Mutating a minibinder against a RelE/ParE family toxin

The target is a bacterial type II toxin-antitoxin system toxin of the RelE/ParE family.

Target sequence: MVDRPLPAVFFRTEAGREPVREWLQGLPKHERRIIGIDVMTVQYRWPLGMPLVRNLGSALWEICSTLPNRIARTLFFVHEGEIVLLHGFIKKTRKTPTEDRALALQRKNAYLKTS

Starting minibinder: GDDDDDDFIDYLKRLYKNKKNPFLDFFGDDFEKLLPFFKEYYKFIKKIYKKYKKKIKKDGSLDDDEFDRFLKAKREFRKKVFKPYKKLFDDDDD

Here is the predicted structure of the unmutated complex.
Amino acid sequence: MVDRPLPAVFFRTEAGREPVREWLQGLPKHERRIIGIDVMTVQYRWPLGMPLVRNLGSALWEICSTLPNRIARTLFFVHEGEIVLLHGFIKKTRKTPTEDRALALQRKNAYLKTS
Amino acid sequence: GDDDDDDFIDYLKRLYKNKKNPFLDFFGDDFEKLLPFFKEYYKFIKKIYKKYKKKIKKDGSLDDDEFDRFLKAKREFRKKVFKPYKKLFDDDDD
């Protein structure tokens, strides 16, 4: 039985900014398109969005998108049937950097306080 | 199967028509031109999932080494599949 795909939303700061949307808008068109199809595939197949996702612990997940010359990482969590996109960045190391994971966790906690 | 691939494409079309998906602006007028690419990409993702499914942890993820192998396979597949769609992705060269 095919379940309904999950909607995706951008985390919004108190100032009304959407950091992941802004990050994607700053990328070349072909890169944000590749990231977009990866997210929509996860939306369609969640929780079986494999092998596109990694578990980072603390209910955080990572989508790795293979771009022509680099790898993008999009961090998210799932809340009340929605994929909440928290943070995006370009891969510099094999593991998700501590700073990027901490920022995503901070945003997750902020989202939970305002939802 | 081919029916699931068509279901995925129908899902993408619904997202596009409803204008509720946050990635709608990324594709603009090229969305329908990219549908065959989305189908080939989805077929590939399913093929790789089948290859790795016994190695998937119960939380639905792969360990780091297997994930790196998946990323390598995805990059190799992209080289093949992007060629017909280069205009829509990498056409910065006139």

All structures and effects are computed, by comparing predicted interfaces, and none is measured.

The first step introduces D65S, F67Y and F70L into the binder's third helix, and the set is predicted to be neutral. Ser65 gives up a salt bridge to target Arg94, Tyr67 keeps the packing on target Arg54 and Cys64, and the smaller Leu70 touches target Pro51 but no longer Leu52. The lost contacts appear dispensable, and the starting design remains the incumbent.

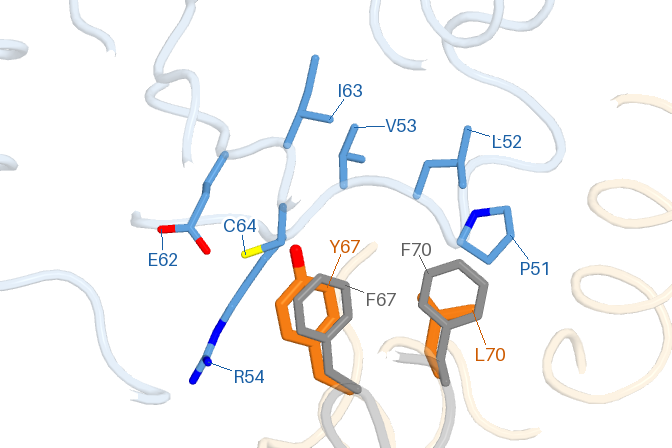
F67Y and F70L near target Pro51, Leu52, Arg54 and Cys64, with old side chains gray, new ones orange and target residues blue. Here and below, any dashes link polar atoms that lie close in one sampled model; only those that persist from model to model count as bonds in the text.

With Y11F, I56L and R78Y, predicted binding is unchanged. In the first helix, Phe11 lacks the hydroxyl that bonded to the backbone of target Met40, but it still packs on Pro5 and Tyr44 and adds Gln43. Leu56, in the second helix, loses target Met50. Tyr78, in the third, drops a hydrogen bond to the target's Thr66 backbone while staying against Ile34. None is retained.

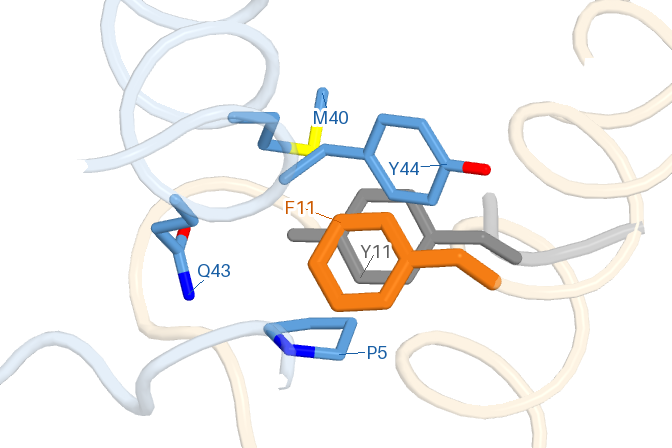
Y11F beside target Pro5, Met40, Gln43 and Tyr44.

The combination Y11N, Y41R and D65Q is predicted to be tolerated, without gain. The binder shifts its pose. Asn11 packs only on target Tyr44, and Gln65 has no steady partner. In the second helix, Arg41 turns a hydrogen bond with target Asp38 into a salt bridge and reaches Ile34 and the Thr66 backbone, perhaps offsetting the losses. The incumbent stays.

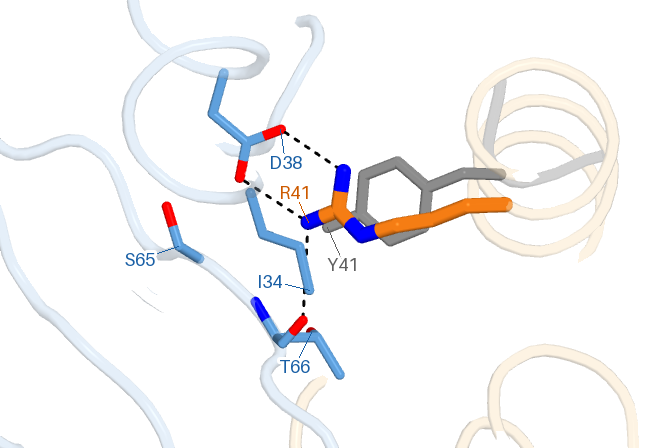
Y41R near target Ile34, Asp38 and Thr66, with the old binder laid onto the new pose.

Next come N21Q, F38M and L71M, which leave computed binding level and are set aside. In the loop after the first helix, Gln21 loses the contacts Asn21 made with target Met40 and Gln43. Met38 covers target Ile37 as phenylalanine did, and Met71 keeps target Cys64 while exchanging Thr66 for Ile71. Flexible, nonpolar methionine seems an adequate substitute at both sites.

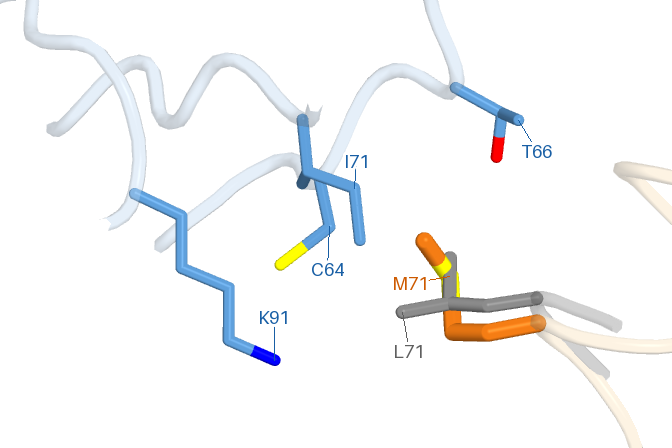
L71M among target Cys64, Thr66 and Ile71.

D7Y, Y41R and F89N together are predicted to be neutral. Binder residue 7 only grazes target Tyr44 in either form, and Arg41 again pairs with target Asp38, although binder Lys74 loses its own bridge to that carboxylate. In the fourth helix, Asn89 replaces ring packing on target Arg33 and Ile34 with hydrogen bonds to Arg33 and the His30 backbone. These apparently even trades are not kept.

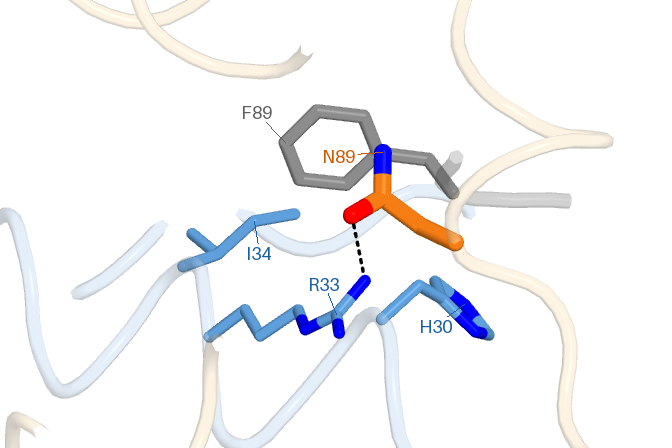
F89N beside target His30, Arg33 and Ile34.

The step combining D7K, F27Y and S61Q is predicted to be advantageous. In the loop, Tyr27 preserves the packing on target Arg33 and Met40 and gains hydrogen bonds to the backbone of Arg33 and Ile37, as a hydroxyl on an already seated ring can do. The longer Gln61, in the loop before the third helix, reaches the backbone of target Asn55, while Lys7 remains peripheral. The new hydrogen bonds plausibly explain the gain, though no mutation is tested alone. All three enter the new incumbent.

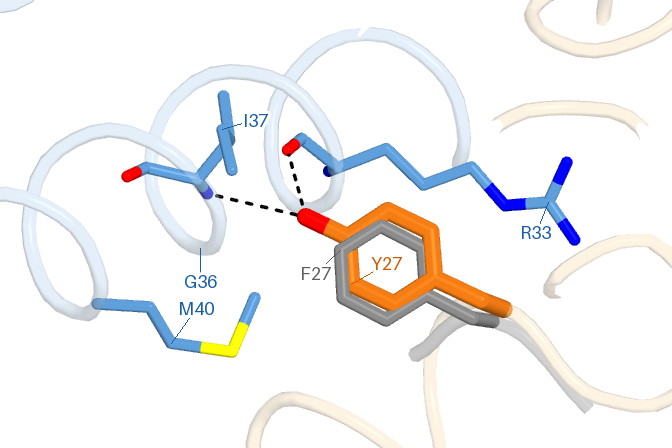
F27Y against target Arg33, Gly36, Ile37 and Met40.

After D63S, D68S and F89L, predicted binding is unchanged, and so is the incumbent. Binder residue 63 hardly meets the target before or after. Ser68 forfeits a salt bridge to target Arg94, and Leu89 keeps target Arg33 but releases His30 and Ile34. As in the first step, pairing with Arg94 seems to count for little.

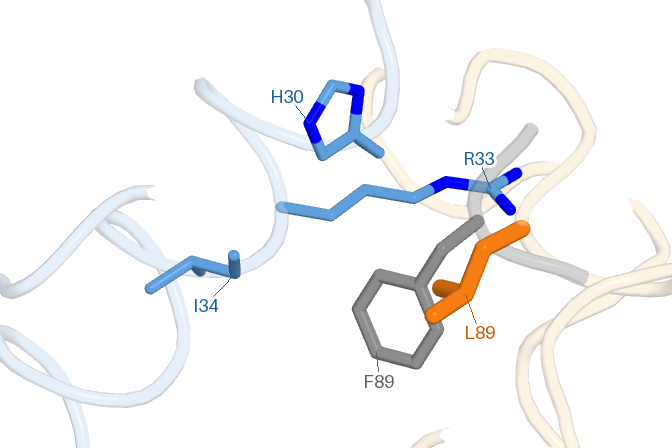
F89L near target His30, Arg33 and Ile34.

K7R, F23Y and L24S are predicted to be tolerated, but bring no advance. The binder's loop residue Phe23 lies in a largely nonpolar target patch formed by Phe10, Leu24, Gly36, Val39, Met40 and Leu85. Tyrosine keeps Gly36, Val39 and Met40 and hydrogen-bonds to Gln43, which may compensate for the rest. Ser24 leaves target Met40, and Arg7 stays at the margin.

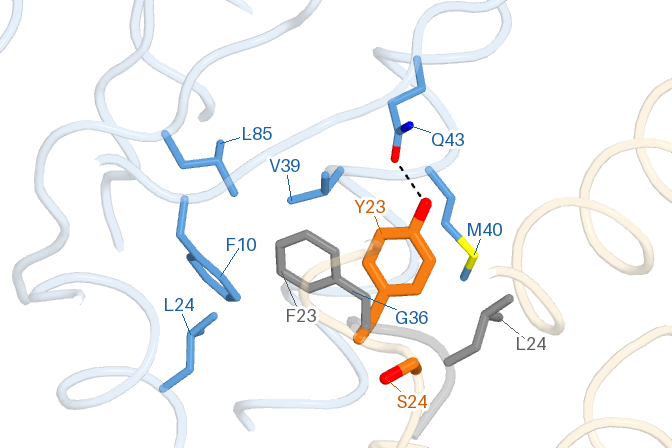
F23Y and L24S near target Phe10, Val39, Met40 and Gln43.

For Y11F, K74R and D91A the prediction is neutral, and the incumbent stands. Phe11 extends its packing to target Met40 and Gln43. In the third helix, Arg74 conserves the positive charge, the salt bridge to target Asp38 and the bond to the Cys64 backbone. Near the binder's end, Ala91 sheds hydrogen bonds to the backbone of target Lys29 and His30 at no evident net cost.

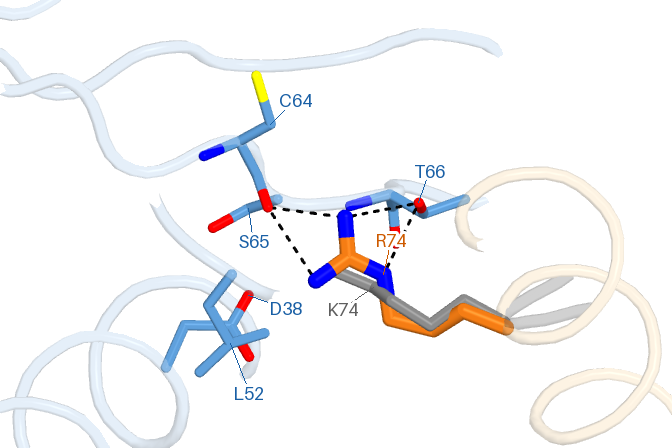
K74R among target Asp38, Cys64, Ser65 and Thr66.

When F26R, I45V and R78K are made, computed binding goes down. Arg26 abandons the loop's packing on target Leu24 and puts a positive charge close to target Arg32, where repulsion is likely. The shorter Val45, in the second helix, loses target Pro51. Lys78 bonds to target Thr66 but leaves Ile34 and Pro68. Any of these could contribute, and all are discarded.

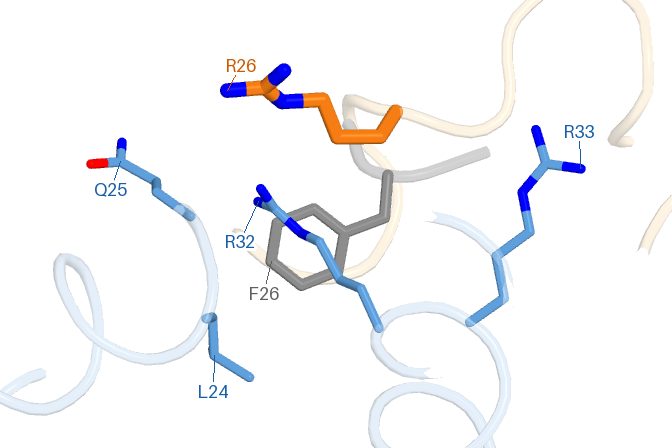
F26R beside target Leu24, Gln25, Arg32 and Arg33.

F23W, D64S and F89L leave predicted binding where it was and are not adopted. Trp23 keeps much of the nonpolar patch and hydrogen-bonds to target Gln43, so this site seems to accept aromatic rings of different sizes. Ser64 surrenders a salt bridge to target Arg54, and Leu89 again packs only on target Arg33.

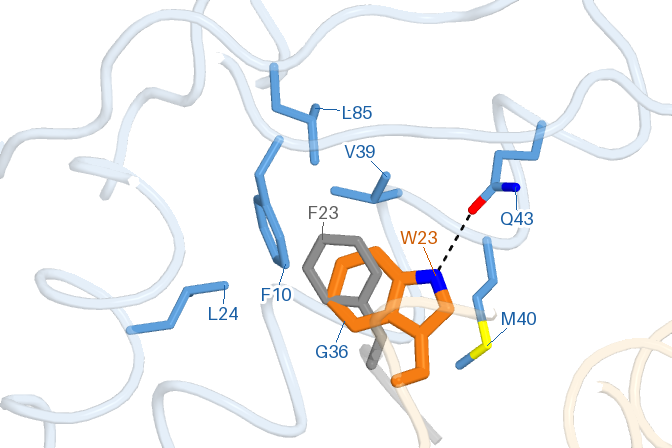
F23W among target Leu24, Val39, Met40 and Gln43.

Y11F, I56L and K74Q are predicted to be beneficial. Phe11 adds packing on target Gln43, and Leu56 now lies on target Met50 and Pro51. The uncharged Gln74 gives up the bridge to target Asp38 and hydrogen-bonds to both the side chain and backbone of Thr66, while binder Arg78 takes over Asp38 and also bonds to Thr66. Because Y11F and I56L appeared earlier in neutral sets, this rearranged network is the likeliest cause, although their companions differed then. The three mutations join the incumbent.

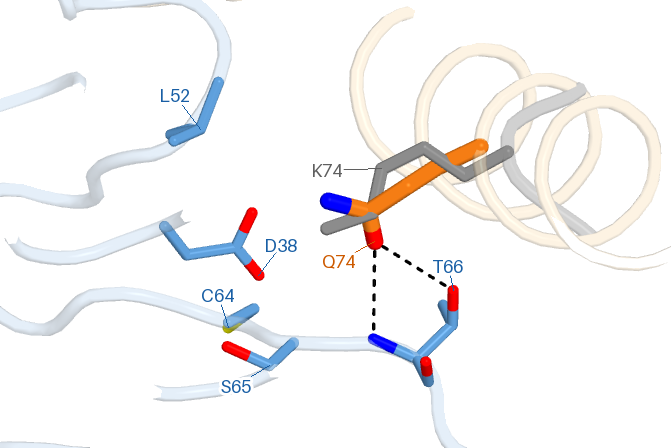
K74Q near target Asp38, Cys64 and Thr66.

The set D63V, Q74E and R75A is predicted to be damaging. Glu74 still bonds to target Thr66, but brings a negative charge near target Asp38. Ala75 cannot make the arginine's hydrogen bonds to the backbone of target Leu67 and Pro68, and Val63 has no steady contact. Repulsion and lost backbone bonds are both credible causes, and the incumbent is kept.

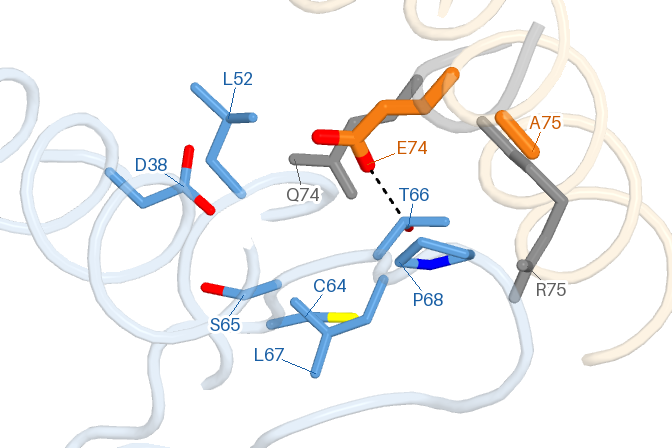
Q74E and R75A near target Asp38, Thr66, Leu67 and Pro68.

With Y27T, I45L and R78K, predicted binding is reduced, so none is carried forward. Thr27 retains a main-chain bond to target Arg33 but loses the ring's packing and the added hydrogen bonds. Leu45 actually gains target Met50 and Leu52. Lys78 preserves the polar contacts yet again leaves target Ile34, which both arginine and tyrosine cover. The missing ring and this lost packing are the probable liabilities.

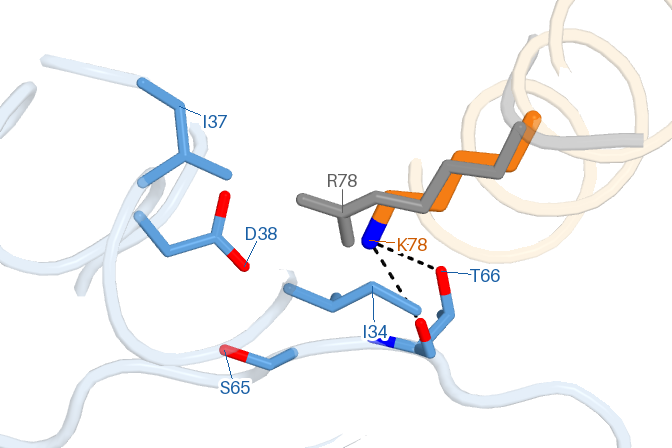
R78K near target Ile34, Asp38 and Thr66.

D30W, Q61A and L88Q are predicted to be strongly deleterious and are rejected. At the start of the second helix, Trp30 packs on target Arg33 but cannot form the aspartate's salt bridge. Ala61 loses the bond to target Asn55, while Gln88 keeps its main-chain bond to Arg33. The pose moves, and binder Pro22 leaves target Ala8 and Phe10. The lost polar anchors may matter, but the contacts do not fully explain so large a fall.

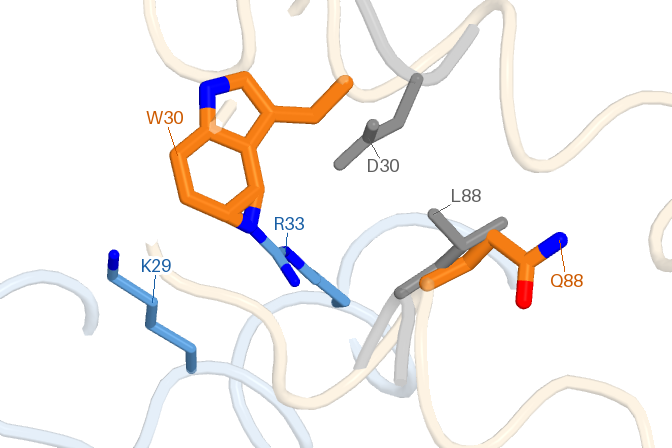
D30W and L88Q near target Lys29 and Arg33, with the old binder laid onto the new pose.

K46Q, L56A and D94I are predicted to be neutral and are not kept. Binder residues 46 and 94 make little or no contact in either form. Ala56 nearly withdraws from target Met50 and leaves Pro51, suggesting that the leucine adds little there.

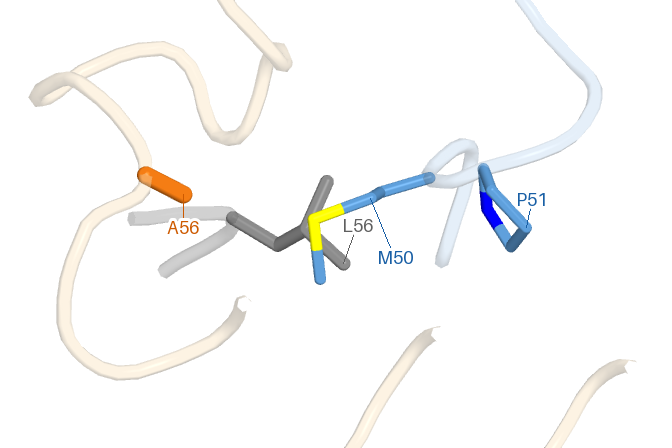
L56A beside target Met50 and Pro51.

The best design carries D7K, Y11F, F27Y, I56L, S61Q and K74Q. Its interface is confidently modelled, and its predicted binding is improved over the start.

Final minibinder: GDDDDDKFIDFLKRLYKNKKNPFLDFYGDDFEKLLPFFKEYYKFIKKIYKKYKKKLKKDGQLDDDEFDRFLKAQREFRKKVFKPYKKLFDDDDD

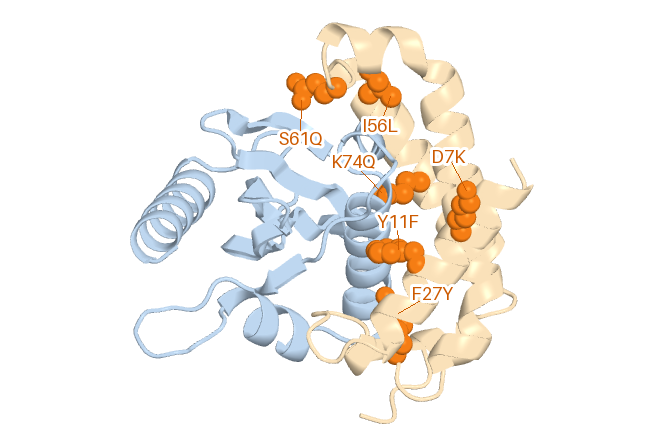
The final complex, with the target pale blue, the binder pale orange and side chains that differ from the start as orange spheres.

Since mutations always came in groups, individual preferences are inferences. The predictions favor an aromatic binder loop against the target helix running from Arg32 to Met40: a ring at 23, phenylalanine at 26 and tyrosine at 27, with Asp30 pairing with target Arg33. They also favor a polar network around target Asp38 and Thr66, with glutamine at binder position 74 and arginines at 75 and 78, together with Gln61 reaching the target's Asn55 backbone. Binder positions 7, 11, 56 and 89 appear permissive, as do the acids facing target Arg54 and Arg94. The predictions disfavor like charges beside target Arg32 or Asp38, a small residue at binder position 27, lysine at 78, and sets that remove the polar anchors at 30, 61 or 75.